# Shaping a minibinder against a jujube receptor-like kinase

The target is the probable LRR receptor-like serine/threonine-protein kinase At1g53430 isoform X1 from Ziziphus jujuba.

Target sequence, possibly only part of the protein: MFSSLSNNRLSGSIPATFGNLKLLSSLKLGENNLTGTLPDTLGNLKSLSSLWLQSNYFTGDLPESYANLSGLYSFSISGNFLSGPFPNFIKSWTSIRTLSLYGNNFNGSISPEIFKLPNLANLMISDVSNTSFQFPKEAKSSYMTNL

Starting binder: GLRFRFDDDDDEDFEIVEKILRIFRDEMEERFDEAVENDGGEEEFNADVFEFMEEAIELVAKLPDDLQLEMTEFMFERIDEFLRRYFRYRRENR

In silico complex, binder last:
């Protein structure tokens, strides 16, 4: 099942009640004017395989509850104003194939285990503000730096 | 499209589906007309959209799985159409 509101002028914050849609497999809210912090309750969406939140005005951290989204196949939060430590809990996303986090204000270090995720094929990240990291030689991924 | 199976045990599910349909067929249209007539701001319109979504989600969550899936898709399609219609109106009438 697909749920897309992408490329609208939707503003305001994502309501926590979206976490009640337990069977939701896809949530696409990219390219809007959404603001505020991300609700922890999206971590309840255990059936979610796609979560696209790119090109909005989100702030704060990526909630740690999103570690529970172990079935995620495609994730993008690129082009927002997220901050705080790089969300290394995403190493729990063992099904992830496409991962895009560039264009935010994350700091800290990136766990090497993320580059070893078994299904990862497309990785788009930037250098985080307080760290540098070389991609593992055996990793099959693509990346871009935030220039 | 909406598709239902009805039997004697489905009466409560039917009532829930009817409430969801009224939100998007009647209440949301009335709110669109009010937003156009009163020239309300985008912030107020977006709050109305989220109010409709929250109300519908609470109803959808009570449905059995196959109806929940169908009504969730219906909800997002209607909201997307509503958003595109409202902002097209705003663009053409500024």
């Amino acid at each position: 099942m697909f749920s897309s509101l992408s490329n609208n002028r939707l503003s305001g914050s994502i309501p926590a009640t979206f976490g009640n849609l337990k069977l939701l497999s896809s949530l696409k809210l990219g390219e809007n004017n959404l603001t505020g912090t991300l609700p922890d309750t999206l971590g309840n969406l255990k059936s979610l395989s796609s979560l696209w939140l790119q090109s909005n005005y989100f702030t704060g951290d990526l909630p740690e509850s999103y570690a529970n989204l172990s079935g995620l196949y495609s994730f993008s939060i690129s082009g927002n104003f997220l901050s705080g430590p790089f969300p290394n809990f995403i190493k729990s996303w063992t099904s992830i194939r496409t991962l895009s986090l560039y264009g935010n204000n994350f700091n800290g270090s990136i766990s090497p285990e993320i580059f070893k995720l078994p299904n990862l094929a497309n990785l788009m990240i930037s250098d985080v503000s307080n760290t540098s990291f070389q991609f593992p030689k055996e990793a099959k991924s693509s990346y871009m730096t935030n220039l | 499209g909406l598709r239902f199976r009805f039997d004697d045990d489905d009466d409560e599910d039917f009532e829930i589906v009817e409430k969801i349909l009224r939100i998007f067929r009647d209440e949301m249209e009335e709110r669109f007309d009010e937003a156009v007539e009163n020239d309300g701001g985008e912030e107020e319109f977006n709050a109305d959209v989220f109010e409709f979504m929250e109300e519908a989600i609470e109803l959808v969550a009570k449905l059995p799985d196959d109806l929940q899936l169908e009504m969730t898709e219906f909800m997002f399609e209607r909201i997307d159409e509503f958003l595109r219609r409202y902002f097209r109106y705003r663009r053409e009438n500024r």

All structures and binding outcomes described here come from computation, not from measurement.

## 1. Ile57 to Phe

Mutating Ile57 to Phe in the binder's second helix gives a design predicted to bind more weakly. Both side chains rest against target Thr17, Phe18 and Leu21, so the ring finds no new partner. Despite small contact gains elsewhere, this largely nonpolar site may fit a compact aliphatic group better. The starting design remains the incumbent.

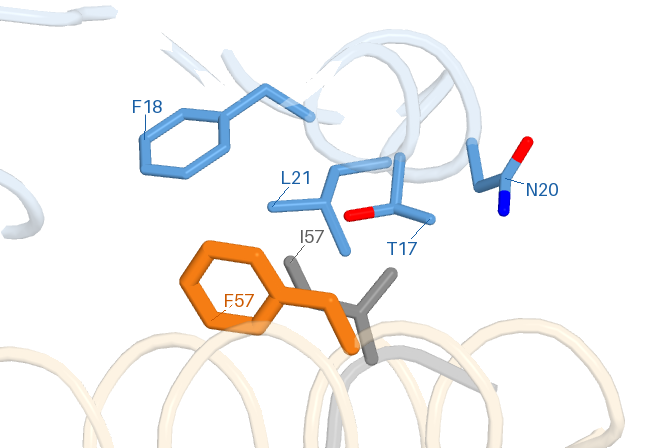
Ile57 to Phe near target Thr17, Phe18, Asn20 and Leu21, with the old side chain gray, the new one orange and target residues blue. Each close-up shows one of several predicted models, with close polar atoms joined by dashes; some don't hold up in repeat predictions, and the text doesn't count them.

## 2. Phe50 to Asn, Leu69 to Gly, Phe87 to Tyr

This mutant comes out far behind in the prediction. Phe50, in the second helix, had covered target Leu10, Gly12, Ser13, Pro15 and Leu34; Asn offers just a hydrogen bond to the target's Ser11 backbone. In the third helix, Gly69 gives up target Leu23, while Tyr87 stays against target Arg9. Lost hydrophobic burial is the likely cost, though it cannot be assigned to one mutation.

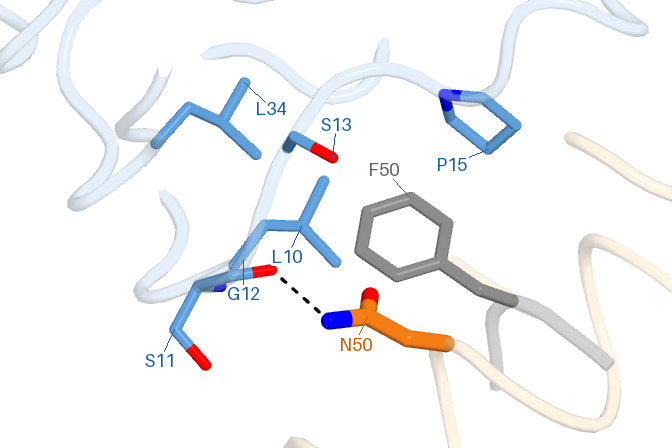
Phe50 to Asn, with target Leu10, Ser11, Gly12, Ser13, Pro15 and Leu34.

## 3. Ile79 to Ala

Ile79 to Ala, in the third helix, outperforms the incumbent in silico and replaces it. Ile lay against target Leu5, which Ala only grazes. Binder Phe50 now reaches target Phe18 and binder Met75 meets target Leu21, while binder Asn46 shifts its hydrogen bonding from target Ser11 to the Arg9 backbone. Removing bulk perhaps lets the helices settle better.

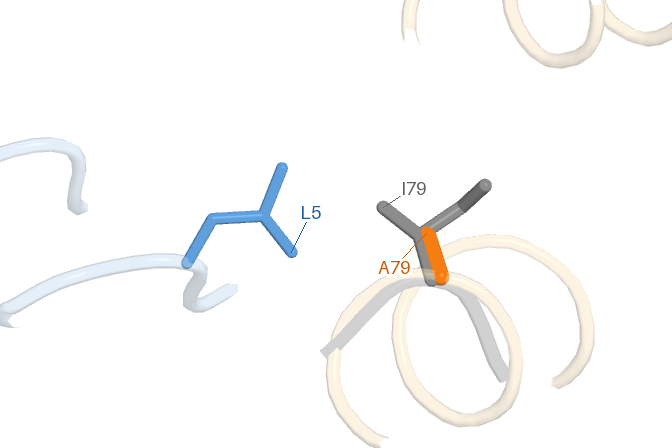
Ile79 to Ala beside target Leu5.

## 4. Phe50 to Glu

The calculation strongly disfavors Phe50 to Glu. Glu keeps target Leu10 and bonds to the Ser11 backbone, but abandons Pro15, Phe18 and Leu34. Nearby, binder Met53 loses target Leu5 and Phe18. This single mutation isolates the value of Phe50: a polar group apparently cannot replace a ring on so nonpolar a patch.

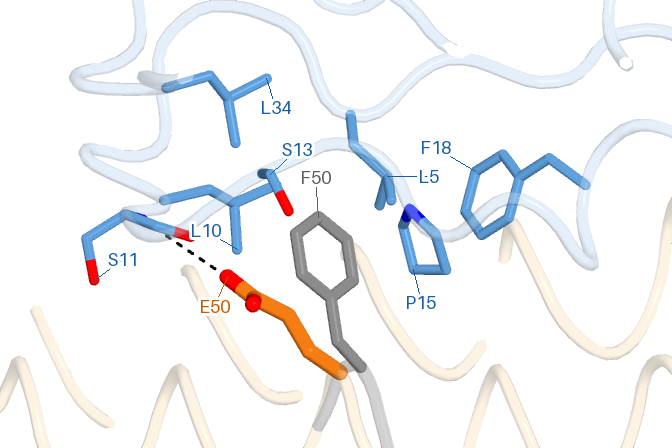
Phe50 to Glu, with target Leu5, Leu10, Ser11, Ser13, Pro15, Phe18 and Leu34.

## 5. Glu42 to Asp, Phe76 to Asp, Phe87 to Met

Together these mutations underperform badly in silico, and no reliable bound arrangement emerges. In the incumbent, Glu42 forms a salt bridge with target Arg9, Phe87 leans on the same residue, and Phe76, in the third helix, spans target Ser3, Leu5, Phe18, Leu21 and Leu27. A charge in that hydrophobic cluster is a plausible culprit, but the other mutations may contribute.

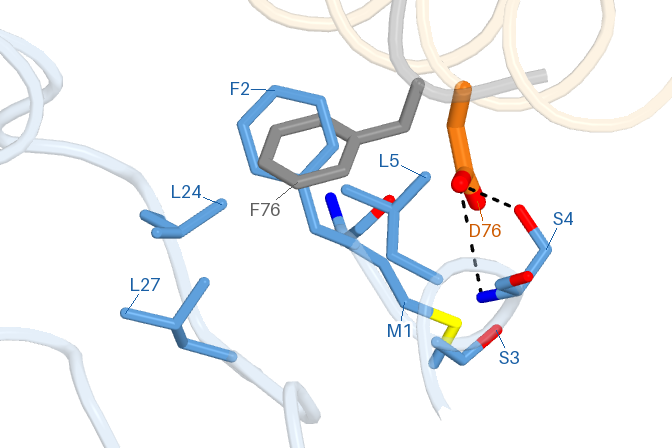
Phe76 to Asp, with target Met1, Phe2, Ser3, Ser4, Leu5, Leu24 and Leu27.

## 6. Asn46 to Asp, Phe87 to Ile, Arg91 to Asp

The mutant is predicted to bind more tightly, and all three mutations carry forward. Arg91, late in the third helix, had no stable partner; Asp there forms a salt bridge with target Arg9. Ile87 keeps Arg9 and adds target Asn8. Asp46 now lies against Arg9 and makes a backbone-to-backbone hydrogen bond with target Ser11. More negative charge near an arginine should help, although no mutation is tested alone.

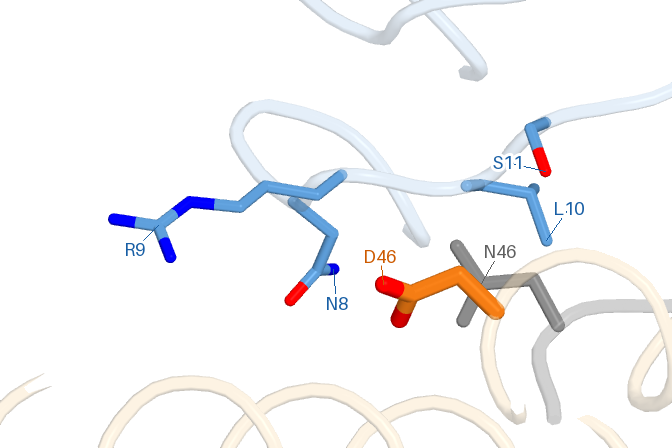
Asn46 to Asp, with target Asn8, Arg9, Leu10 and Ser11.

## 7. Ile57 to Tyr

With Ile57 changed to Tyr, the design falls far behind in the prediction and has no dependable placement on the target. Ile had fitted against target Thr17, Phe18 and Leu21. As with Phe, the ring may be too bulky, and the hydroxyl could add the cost of burying a polar group.

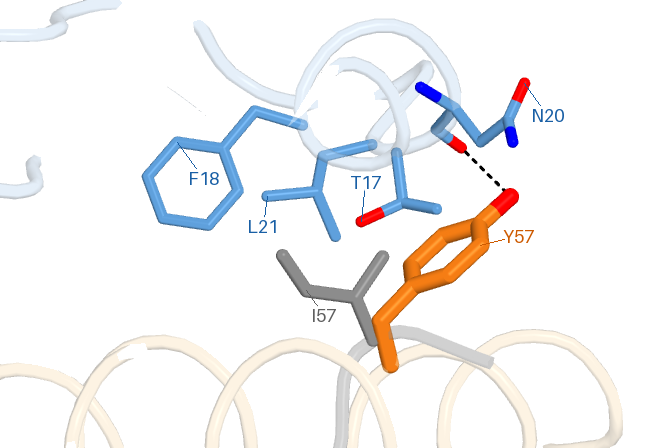
Ile57 to Tyr, with target Thr17, Phe18, Asn20 and Leu21.

## 8. Glu73 to Lys

Glu73 to Lys, a charge reversal in the third helix, is disfavored by the calculation. Lys settles against target Phe2, which Glu only brushed. Farther away, binder Asp46 and Ala47 lose backbone hydrogen bonds to target Ser11, and binder Val49 leaves target Leu10. Those losses may outweigh the local gain.

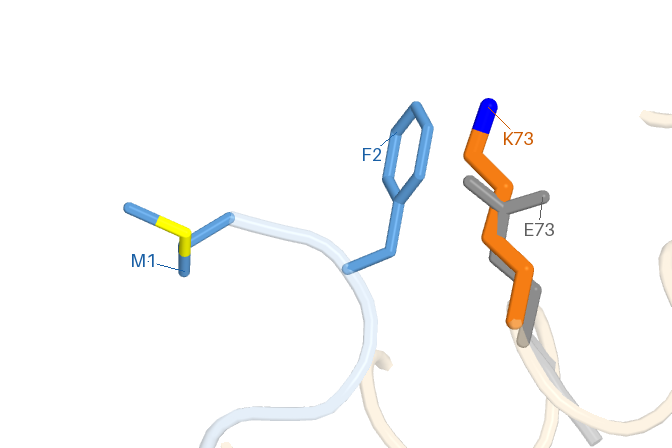
Glu73 to Lys beside target Met1 and Phe2.

## 9. Val49 to Leu, Ala61 to Val, Leu83 to Ala

This combination comes out ahead in the prediction and becomes the incumbent. Val61, in the second helix, rests on target Asn20, which Ala hardly reached. Ala83, in the third, keeps target Asn8 but releases Leu10, and Leu49 also draws back from Leu10. Binder Asp46 now contacts that leucine and hydrogen-bonds to both the side chain and backbone of target Ser11, replacing the earlier backbone pairing. Relief of crowding around Leu10 is one possible explanation.

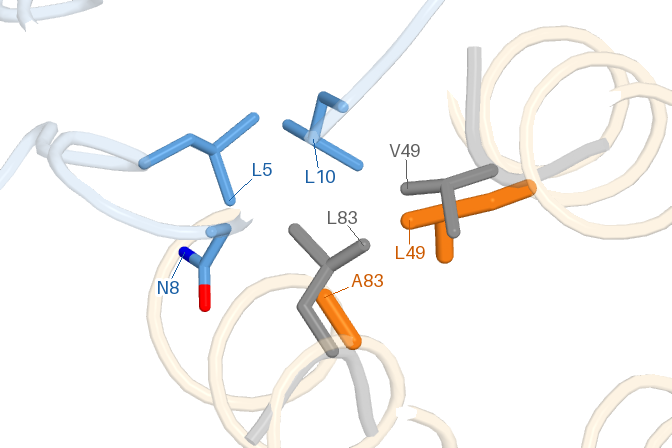
Leu83 to Ala and Val49 to Leu, with target Leu5, Asn8 and Leu10.

## 10. Arg31 to Lys, Leu63 to Ala, Leu69 to Ile

Weaker binding is predicted for this mutant. Position 31, in the first helix, and position 63, in a loop, have no lasting target contact before or after, and Ile69 meets target Leu23 as Leu did. The contacts do not explain the decline.

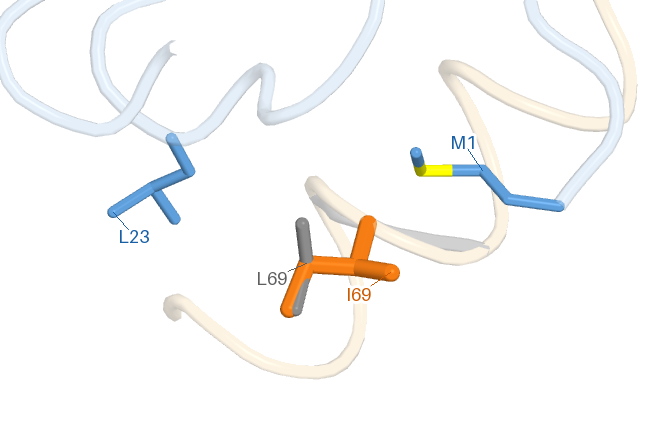
Leu69 to Ile, with target Met1 and Leu23.

## 11. Asp7 to Asn, Glu58 to Ala, Arg84 to Lys

The prediction is essentially unchanged, and the incumbent stays. Binder positions 7 and 58 do not engage the target. In the third helix, Arg84 had bonded to the backbone of target Ser6 and rested on Asn8; Lys hydrogen-bonds to Asn8 instead. Either long, basic donor seems acceptable beside this polar loop.

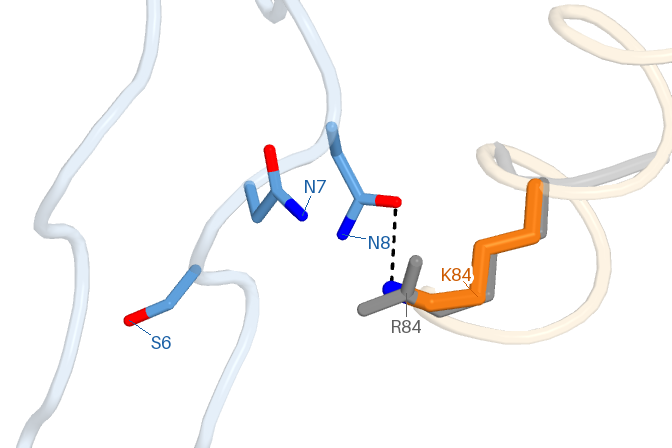
Arg84 to Lys, with target Ser6, Asn7 and Asn8.

## 12. Ile57 to Val, Phe76 to Ser, Arg84 to Gln

This mutant is predicted to bind much more weakly. Val57 retains target Phe18 and Leu21, and Gln84 finds hydrogen bonds at target Asn7 and Asn8. Ser76, however, only skims target Ser3, Ser4 and Leu5, leaving Phe18, Leu21 and Leu27. The missing ring is the likeliest cause, consistent with the mutant containing Asp76, though neither isolates it.

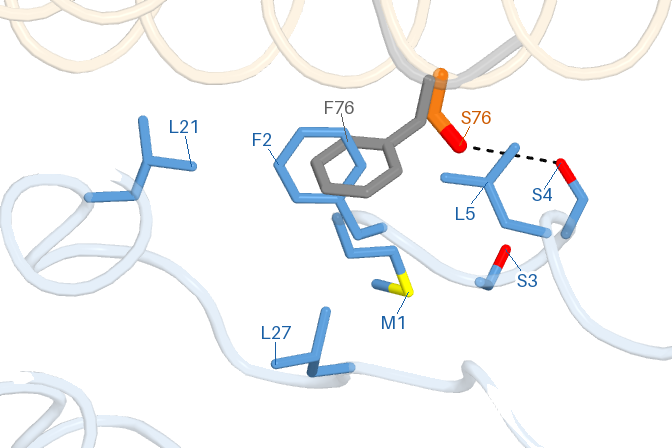
Phe76 to Ser, with target Met1, Phe2, Ser3, Ser4, Leu5, Leu21 and Leu27.

## 13. Val60 to Ile

Val60 to Ile, in the second helix, performs about level with the incumbent in silico and is not retained. Both side chains make only glancing contact with target Leu21, so the extra carbon probably buries little.

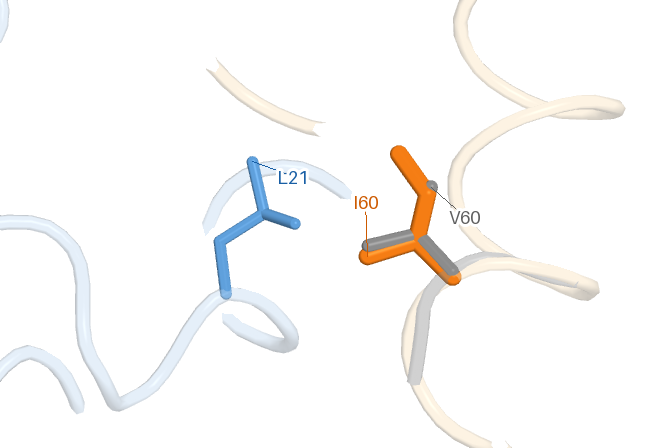
Val60 to Ile beside target Leu21.

## 14. Asp46 to Met, Phe50 to Gly, Leu69 to Arg

These mutations are heavily disfavored by the calculation. Met46 lies on target Arg9 and Leu10 but lacks Asp's hydrogen bonds to Ser11. Gly50 vacates target Pro15, Phe18 and Leu34, and may also destabilize its helix. Arg69 keeps target Leu23 and adds Met1. A salt bridge gained between binder Glu42 and target Arg9 is evidently not enough to compensate.

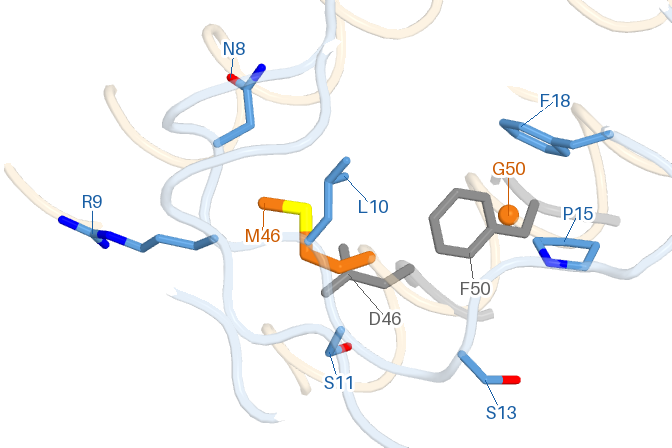
Asp46 to Met and Phe50 to Gly, with target Asn8, Arg9, Leu10, Ser11, Ser13, Pro15 and Phe18.

## 15. Glu43 to Asp, Gln68 to Arg, Ala83 to Leu

The mutant underperforms by a wide margin in silico. Asp43 loses a faint contact with target Ser11, Arg68 stays on target Leu23, and Leu83 regains target Leu10. Crowding at position 83 would fit mutant 9, but so would other causes, and these modest contact changes do not account for so large a drop.

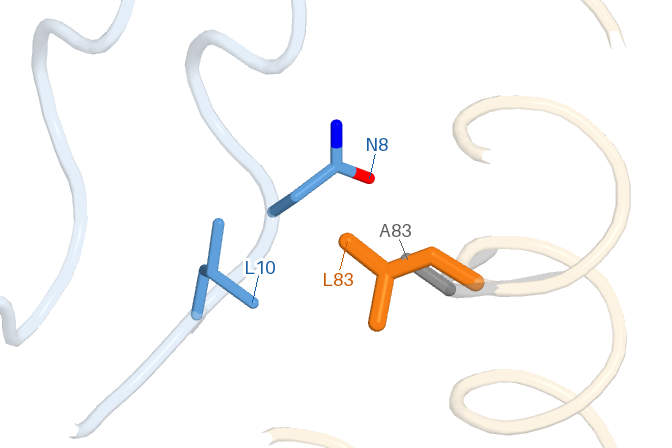
Ala83 to Leu, with target Asn8 and Leu10.

## What the target asks of a binder

The best design is mutant 9, which carries Asp46, Leu49, Val61, Ala79, Ala83, Ile87 and Asp91. It has a confidently modelled interface and comes out far ahead of the start in the prediction.

Final binder: GLRFRFDDDDDEDFEIVEKILRIFRDEMEERFDEAVENDGGEEEFDADLFEFMEEAIELVVKLPDDLQLEMTEFMFERADEFARRYIRYRDENR

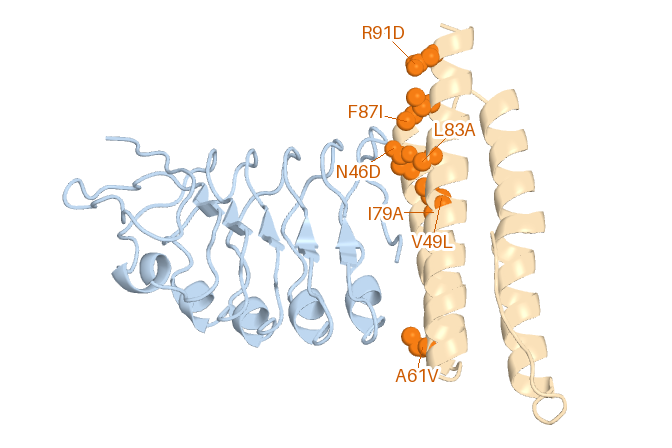
The final complex, with the target pale blue, the binder pale orange and side chains that differ from the start as orange spheres.

The predictions favor a hydrophobic center supplied by the binder's second and third helices. Phe50 covers target Pro15, Phe18 and Leu34, while Phe76 covers Leu5, Phe18, Leu21 and Leu27. Met53 and a compact Ile57 complete the cluster, with Leu69 on target Leu23 at its edge. Ala is favored over Ile at binder position 79 and, less certainly, over Leu at 83.

Around this center, the favored design matches polar partners: Asp46 with target Ser11, Glu54 with Thr17, Asp80 with Asn8, Arg84 with the Ser6 backbone, and Asp91 with Arg9. Lys appears to serve equally at 84.

The calculations argue against small or polar replacements for Phe50 and Phe76, aromatic rings at 57, and Lys at 73. A new hydrogen bond at the rim is not expected to make up for an uncovered hydrophobic center.